A glutamine on a helix of the target, a VOC domain-containing protein from Pseudomonadota, forms backbone hydrogen bonds with the CDR3 loop of a 121-residue nanobody. All structures and binding effects described here are computed rather than measured.

Target sequence: MPAIALNHYNLRAPRALLLQLKEFYCEVIGLEAGARPPFDSFGFWLYAGDQAVLHLSEARTGDIRHTDIATTFDHIAFSCVDPEEMEACLQAHALPYQVAFVPSAQQKQIFLRDPAGNGVELNFVHIS

Starting nanobody sequence: ELQLVESGGGLVQAGGSLTVSCAASGSGYKILLMGWSRQAPGKERELVAEILGGGGTSYADTVKGRFTISRDNAKNTLYLQMNSLKPEDTAMYYCAAVAMLSLFVPVEEYWGQGTQVTVSG

Backbone model:
């Protein structure tokens, strides 16, 4: 099989929105900024554990990135722990979110949007 | 509103040093990035140096090794130490910040009114 895992995804945005996205994914989702190759471009690599799962890259002049629009790319999901702590964080930031339960898989899912309007799922397994 | 006030500009001879500072005031903002830009007469504004909230810095090639950006988070004050000044460093120096009130309120850059640095000789 040529592909063996999801390596990362990338969000591209103008600098101000990119910095706002970095704050959201670090403060709310709990990723950590870490080592990034010394590219000529401005950006961040955000880590879950040892994996740089999200790359943030600055959109240069003329590279228009639309926000808050629907596309066929609906969301990305993160595996998370401590659903009560996560909900408290969302409530403290006054963030809109929706909760779903998948009882047959013992999963709780939280759906929200990042500052650019991209869909994000927080996935919790083995909930009590 | 977030307000940025520069100070410390003035006249200095070539080879000299000068520190400019920028005081940031305003409640409820998280400052994500601060920086210095300059505009010489007849030229476009150019970025000089930036400092991220986490401390990472970057510099324009024309000032590397001569200028140092730093920040006192307790005082919300940004500094630019300028050494080995040259006549081509003559410009109005502007403080800028990217700051947010909340994760979902779009932010724009905030700018000061500038402080003049003039290098003679």
């Amino acid at each position: 099989m040529p592909a063996i895992a999801l390596n990362h995804y990338n969000l591209r945005a103008p600098r101000a929105l990119l910095l706002q996205l970095k704050e959201f994914y670090c403060e709310v989702i709990g990723l950590e900024a870490g080592a990034r190759p010394p590219f000529d471009s401005f950006g961040f690599w955000l880590y879950a554990g040892d994996q740089a799962v999200l790359h943030l890259s600055e959109a240069r002049t003329g590279d228009i990135r639309h926000t808050d629009i629907a596309t066929t790319f609906d969301h990305i999901a993160f595996s998370c722990v401590d659903p009560e702590e996560m909900e408290a964080c969302l409530q403290a930031h006054a963030l809109p979110y929706q909760v779903a339960f998948v009882p047959s898989a013992q999963q709780k899912q939280i759906f929200l949007r990042d500052p650019a309007g991209n869909g994000v799922e927080l996935n919790f397994v083995h909930i009590s | 509103e977030l307000q940025l006030v520069e100070s410390g500009g003035g006249l200095v001879q070539a080879g000299g040093s000068l520190t400019v500072s920028c005081a940031a005031s305003g409640s409820g903002y998280k400052i994500l990035l601060m920086g210095w830009s300059r505009q010489a007469p007849g030229k476009e504004r150019e970025l000089v140096a930036e400092i991220l909230g986490g401390g990472g810095t970057s510099y324009a090639d024309t000032v590397k090794g001569r200028f140092t950006i730093s920040r006192d988070n307790a005082k919300n004050t940004l500094y630019l130490q300028m050494n080995s000044l040259k006549p081509e460093d003559t410009a109005m120096y502007y403080c800028a910040a990217v700051a947010m009130l909340s994760l979902f309120v779009p932010v724009e850059e905030y700018w000061g009114q500038g402080t003049q640095v003039t290098v003679s000789g």

Numbering is sequential along each chain and follows no antibody scheme. Residues belong to the binder unless marked as the target's.

The glutamine is target Q20, and its partners are L103 and V105. Along the same helix, L32, L33 and V98 rest against target L19, and K30 pairs with target E23 and E27. In CDR2, E50 forms a salt bridge with target R15, while L52 meets target F42 and F44. Each variant is built on the current lead, initially this design, and compared with it.

Binding-wise, the G53K/V98I variant is predicted to be improved. In CDR2, G53 has no stable contact, whereas K53 forms a salt bridge with target E23. In CDR3, I98 covers target A16 and L19 as valine does, with one more carbon. Either the charge pair or the fuller packing could account for the gain, and both mutations are carried forward.

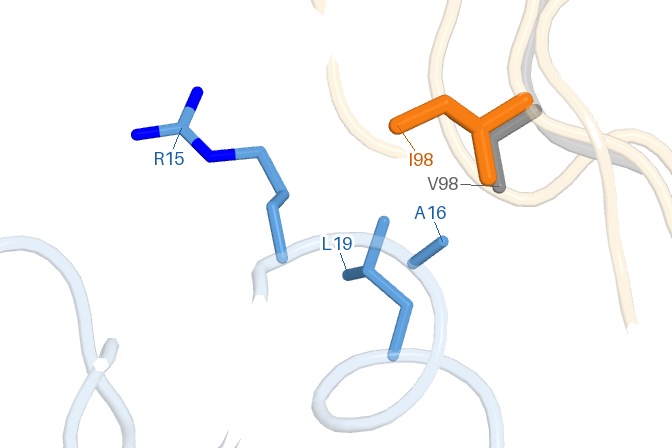
V98I beside target R15, A16 and L19, with the old side chain in gray, the new one in orange and target residues in blue. Throughout, dashed lines are the polar contacts of just the one model drawn; the text goes by what most predictions agree on, which may be fewer bonds.

V107A is worth a look, because it greatly improves modelled binding. The CDR3 alanine retains the contacts that valine makes with target A16 and Q20, and adds a backbone hydrogen bond to that glutamine. A smaller side chain probably lets the main chain settle closer to the helix. This variant becomes the current lead.

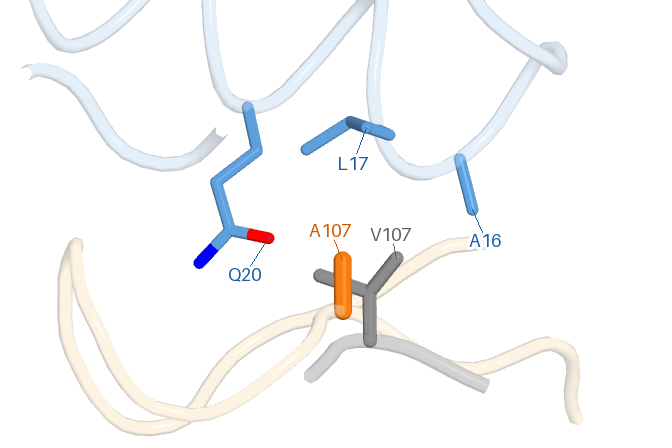
V107A with target A16, L17 and Q20.

Applied to the current lead, G54D is predicted to be neutral for binding. The CDR2 glycine has no consistent partner, and the aspartate forms a salt bridge with target K22. An exposed charge pair may return little more than it costs to displace the surrounding water. G54 is retained.

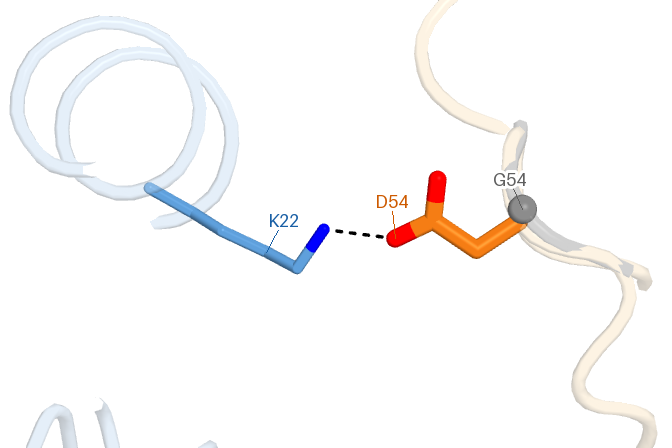
G54D next to target K22.

E50Y/V105S appears to impair predicted binding severely. In the current lead, E50 pairs with target R15, and V105 makes a backbone hydrogen bond to target Q20. The variant cannot be placed reliably on the target, so its contacts are unknown. Loss of the negative charge in CDR2 and loss of a branched side chain in CDR3 are both plausible causes, and neither mutation is kept.

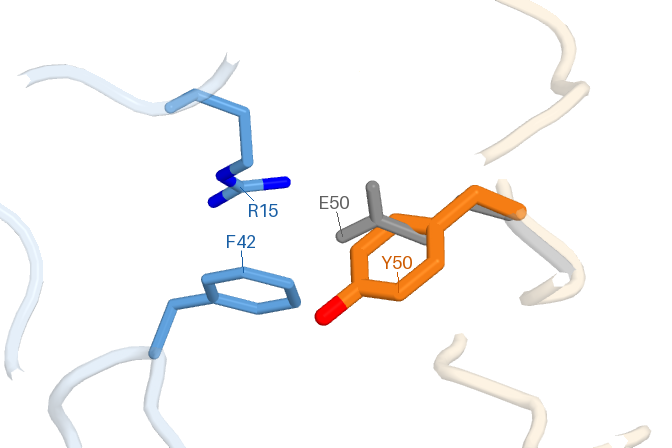
E50Y near target R15 and F42, with the variant superimposed on the pose of the earlier design.

In terms of computed binding, the K53N/L103S variant is strongly impaired. N53 gives up the salt bridge to target E23 and only grazes that residue and target K22. L103 lies against target E23, F24 and H93, but serine loses these contacts and the backbone hydrogen bond to target Q20, meeting target L95 instead. New packing of K30 on target E23 and F104 on target A94 does not compensate. The lost charge and lost hydrophobic bulk may both matter, and the current lead stands.

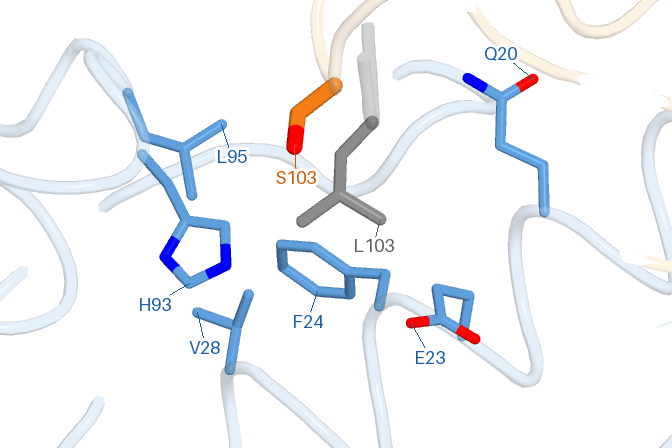
L103S among target Q20, E23, F24, V28, H93 and L95.

L32N merits a look, because it sharply weakens predicted binding. The CDR1 leucine spans target L19 and E23, whereas asparagine reaches only the former. CDR3 is also affected, as S102 loses a backbone hydrogen bond to target Q20 and A107 stops packing against it. A polar amide seems a poor match for this nonpolar part of the helix, and L32 stays.

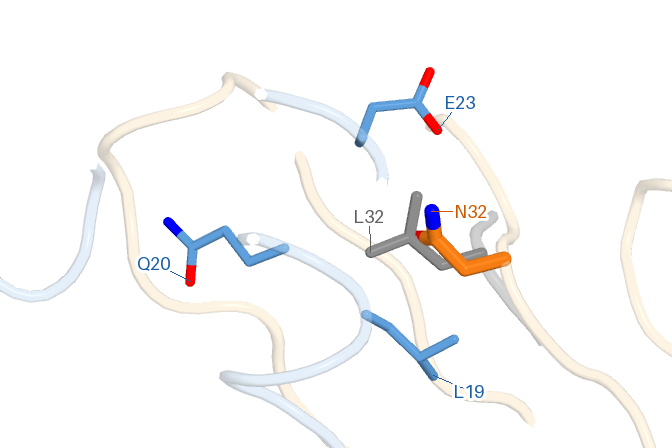
L32N facing target L19, Q20 and E23.

Applied to the current lead, I98Y/P106N is predicted to be detrimental to binding. Y98 contacts target R15, A16 and L19, as isoleucine does, and position 106 only brushes target Q20 before and after. F104 picks up target A94, but S102 loses its backbone hydrogen bond to target Q20. The bulky ring or the removal of a rigid proline could shift CDR3, and the variant cannot distinguish between them. Both are dropped.

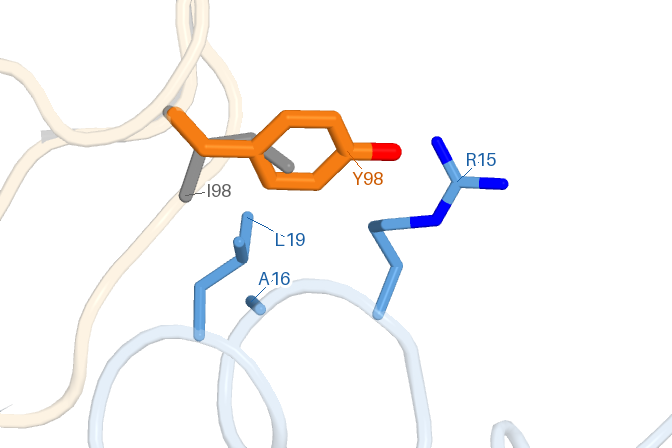
I98Y with target R15, A16 and L19.

F104T appears to improve modelled binding. The CDR3 phenylalanine contacts target F24, L95, R113, D114 and P115, while threonine merely skims target H93, A94 and L95. Neighbouring L103 gains contact with target L95 and loses its backbone hydrogen bond to target Q20. These changes do not readily explain the gain, although removing the ring may let L103 seat better. The variant becomes the current lead.

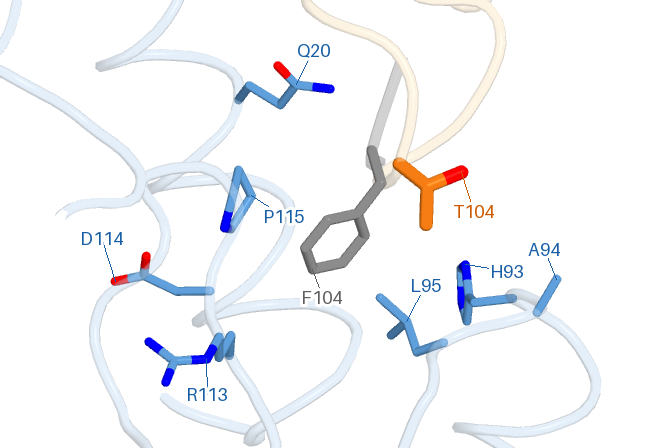
F104T with target Q20, H93, A94, L95, R113, D114 and P115.

Binding-wise, the I98G variant is expected to be heavily impaired. Isoleucine covers target R15, A16 and L19, whereas glycine scarcely reaches target A16. L33 and E50 gain packing in this area, but L32 and K53 lose their interactions with target E23, and L52 parts from target F44. The side chain at 98 therefore seems to fill a space that also positions CDR1 and CDR2. I98 is kept.

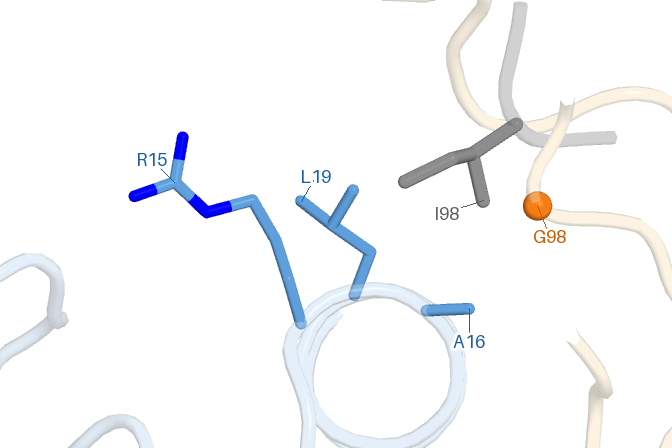
I98G opposite target R15, A16 and L19.

V105I is worth noting, because it leaves predicted binding about where it was. Valine and isoleucine make the same backbone hydrogen bond to target Q20, and neither side chain packs against the target. The extra carbon apparently has nothing to engage, so the current lead keeps valine.

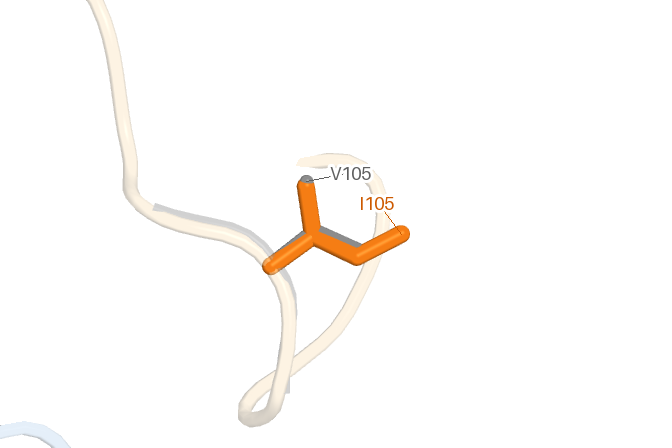
V105I, with no target residue near enough to be drawn.

Applied again, now to a lead that carries T104, G54D is predicted to be neutral. Glycine still lacks a stable contact, and this time the aspartate makes only marginal contact with target K22. The outcome is similar with or without the salt bridge, which suggests that this pairing contributes little. The mutation is not adopted.

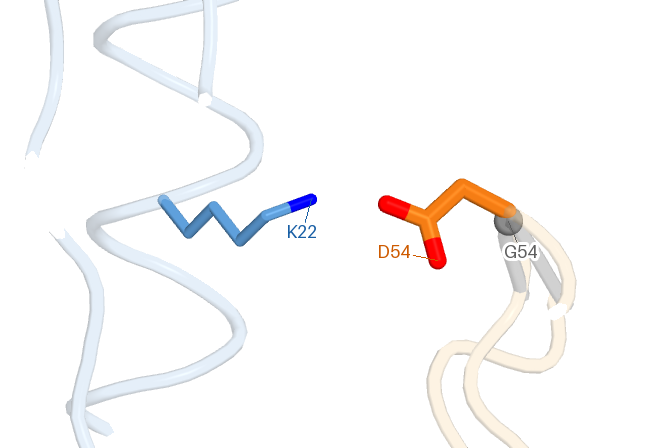
G54D and target K22.

L52M/A107Q appears to weaken computed binding substantially. M52 preserves the contacts of leucine with target F42 and F44. Q107 still touches target A16 but loses both the packing and the backbone hydrogen bond that alanine makes with target Q20, and I98 loses target R15. Crowding at 107 would agree with the advantage of alanine over valine, though a cost from the flexible methionine cannot be excluded. Neither mutation is carried forward.

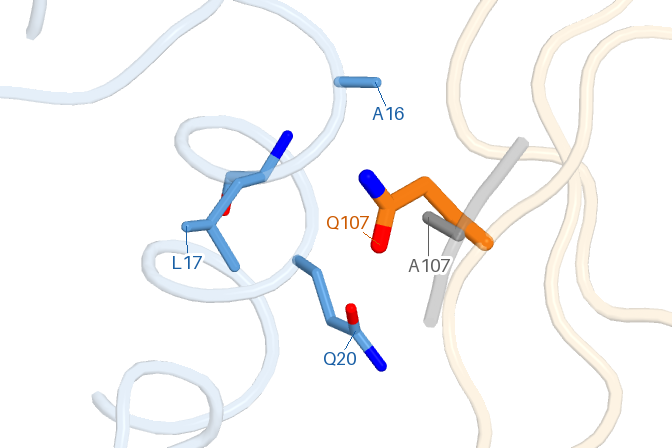
A107Q beside target A16, L17 and Q20.

In modelled binding, the L32F/L103D variant is severely impaired. In the current lead, L32 lies on target L19 and E23, and L103 on target E23, F24, H93 and L95. No dependable arrangement emerges for the variant, so any explanation is tentative. Aspartate would bring a negative charge to a largely hydrophobic patch beside target E23, and phenylalanine may be too large at 32. Both leucines remain.

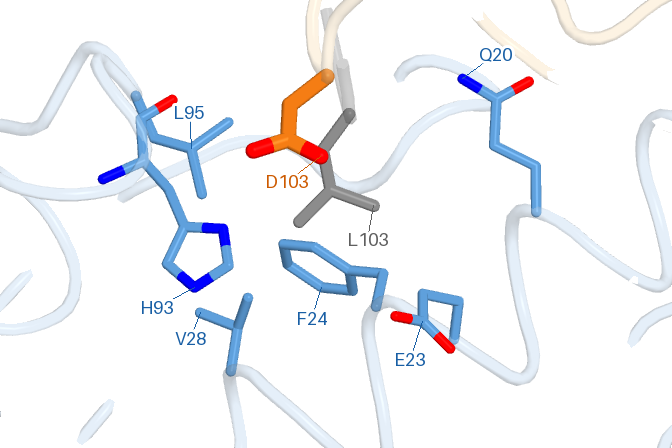
L103D with target Q20, E23, F24, V28, H93 and L95.

M100D deserves a look, because it impairs predicted binding. The CDR3 methionine lies across target Q20 and E23. Aspartate keeps the contact with the glutamine and adds a hydrogen bond to it, but no longer reaches target E23. L103 shifts from target E23 and H93 toward target Q20, and I98 loses target R15. Lost packing and repulsion from target E23 probably outweigh the new bond, and M100 is retained.

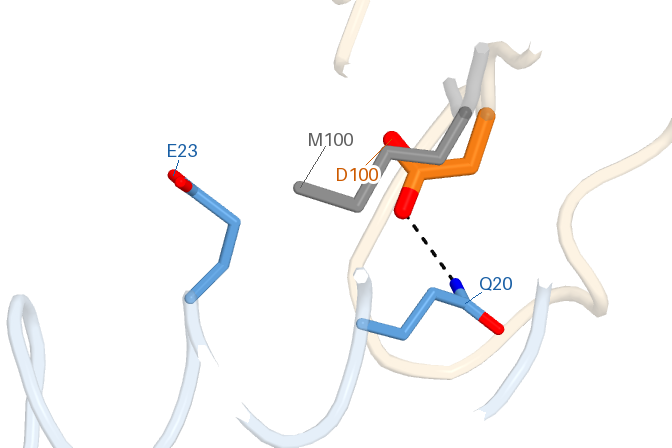
M100D near target Q20 and E23.

Applied to the current lead, P106R is expected to be neutral for binding. Proline makes only glancing contact with target Q20, whereas arginine extends from CDR3 to lie against target L17 and hydrogen bond with target T67. The cost of ordering a long side chain and a looser backbone may cancel these additions. The current lead is unchanged.

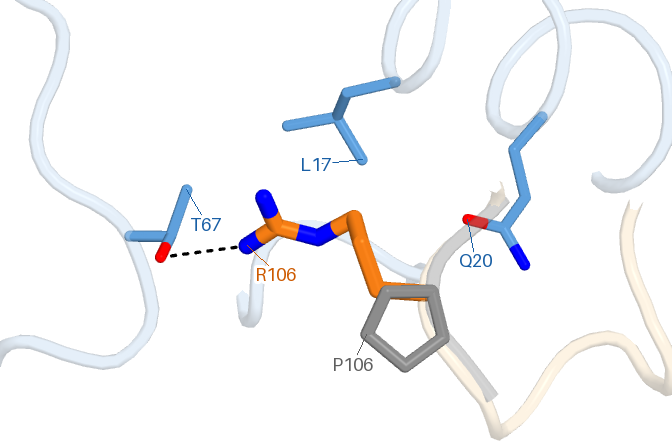
P106R with target L17, Q20 and T67.

V105G appears to reduce predicted binding greatly. Position 105 keeps its backbone hydrogen bond to target Q20, and L103 regains its own. However, S102 loses its bond to that glutamine, M100 stops packing against it, and L103 leaves target F24. Since valine and isoleucine perform alike, a β-branched residue here probably holds CDR3 in a shape that flexible glycine cannot maintain. V105 stays.

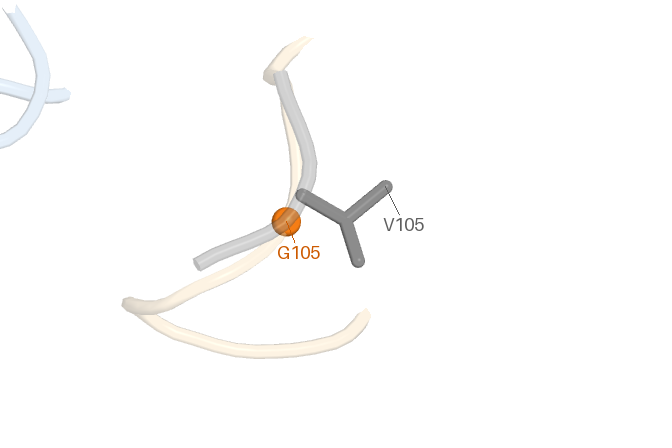
V105G, with no target residue close enough to be shown.

The best design overall is G53K/V98I/F104T/V107A. It is predicted to bind far better than the starting nanobody, and its interface is modelled with confidence.

Final nanobody sequence: ELQLVESGGGLVQAGGSLTVSCAASGSGYKILLMGWSRQAPGKERELVAEILKGGGTSYADTVKGRFTISRDNAKNTLYLQMNSLKPEDTAMYYCAAIAMLSLTVPAEEYWGQGTQVTVSG

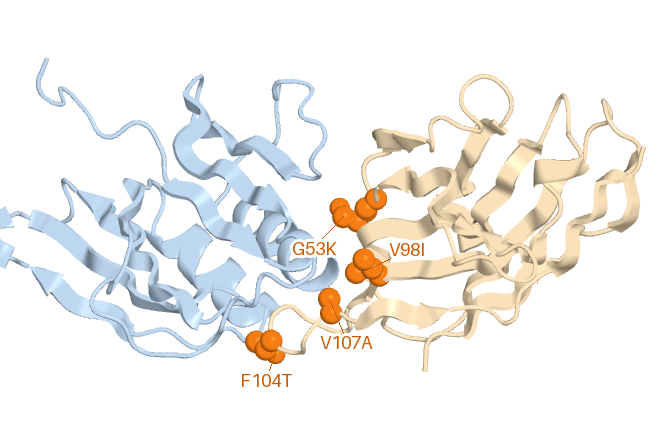
The whole final complex, with the target in pale blue, the binder in pale orange and the side chains that differ from the start as orange spheres.

The predictions favor a binder that covers the helix around target L19 with medium-sized nonpolar side chains and brings its CDR3 backbone up to target Q20. L32, I98 and M100 supply that cover, and L103 extends it to target F24, H93 and L95. S102, V105 and A107 provide the backbone hydrogen bonds, with a small residue preferred at 107 and a β-branched one at 105. At 104, threonine is favored over phenylalanine despite touching less of the target. Around this core, L52 meets target F42 and F44, E50 pairs with target R15, and K30 and K53 pair with target E23, although no variant isolates their contributions.

The predictions disfavor glycine at 98 or 105, a polar residue such as asparagine at 32, and an acid at 100 near target E23. Paired mutations also argue, less firmly, against large side chains at 98 or 107 and polar or charged ones at 103. Extra polar contacts from 54 or 106 bring no clear predicted gain, so the priority is close nonpolar packing along the helix and a well-held CDR3 around target Q20.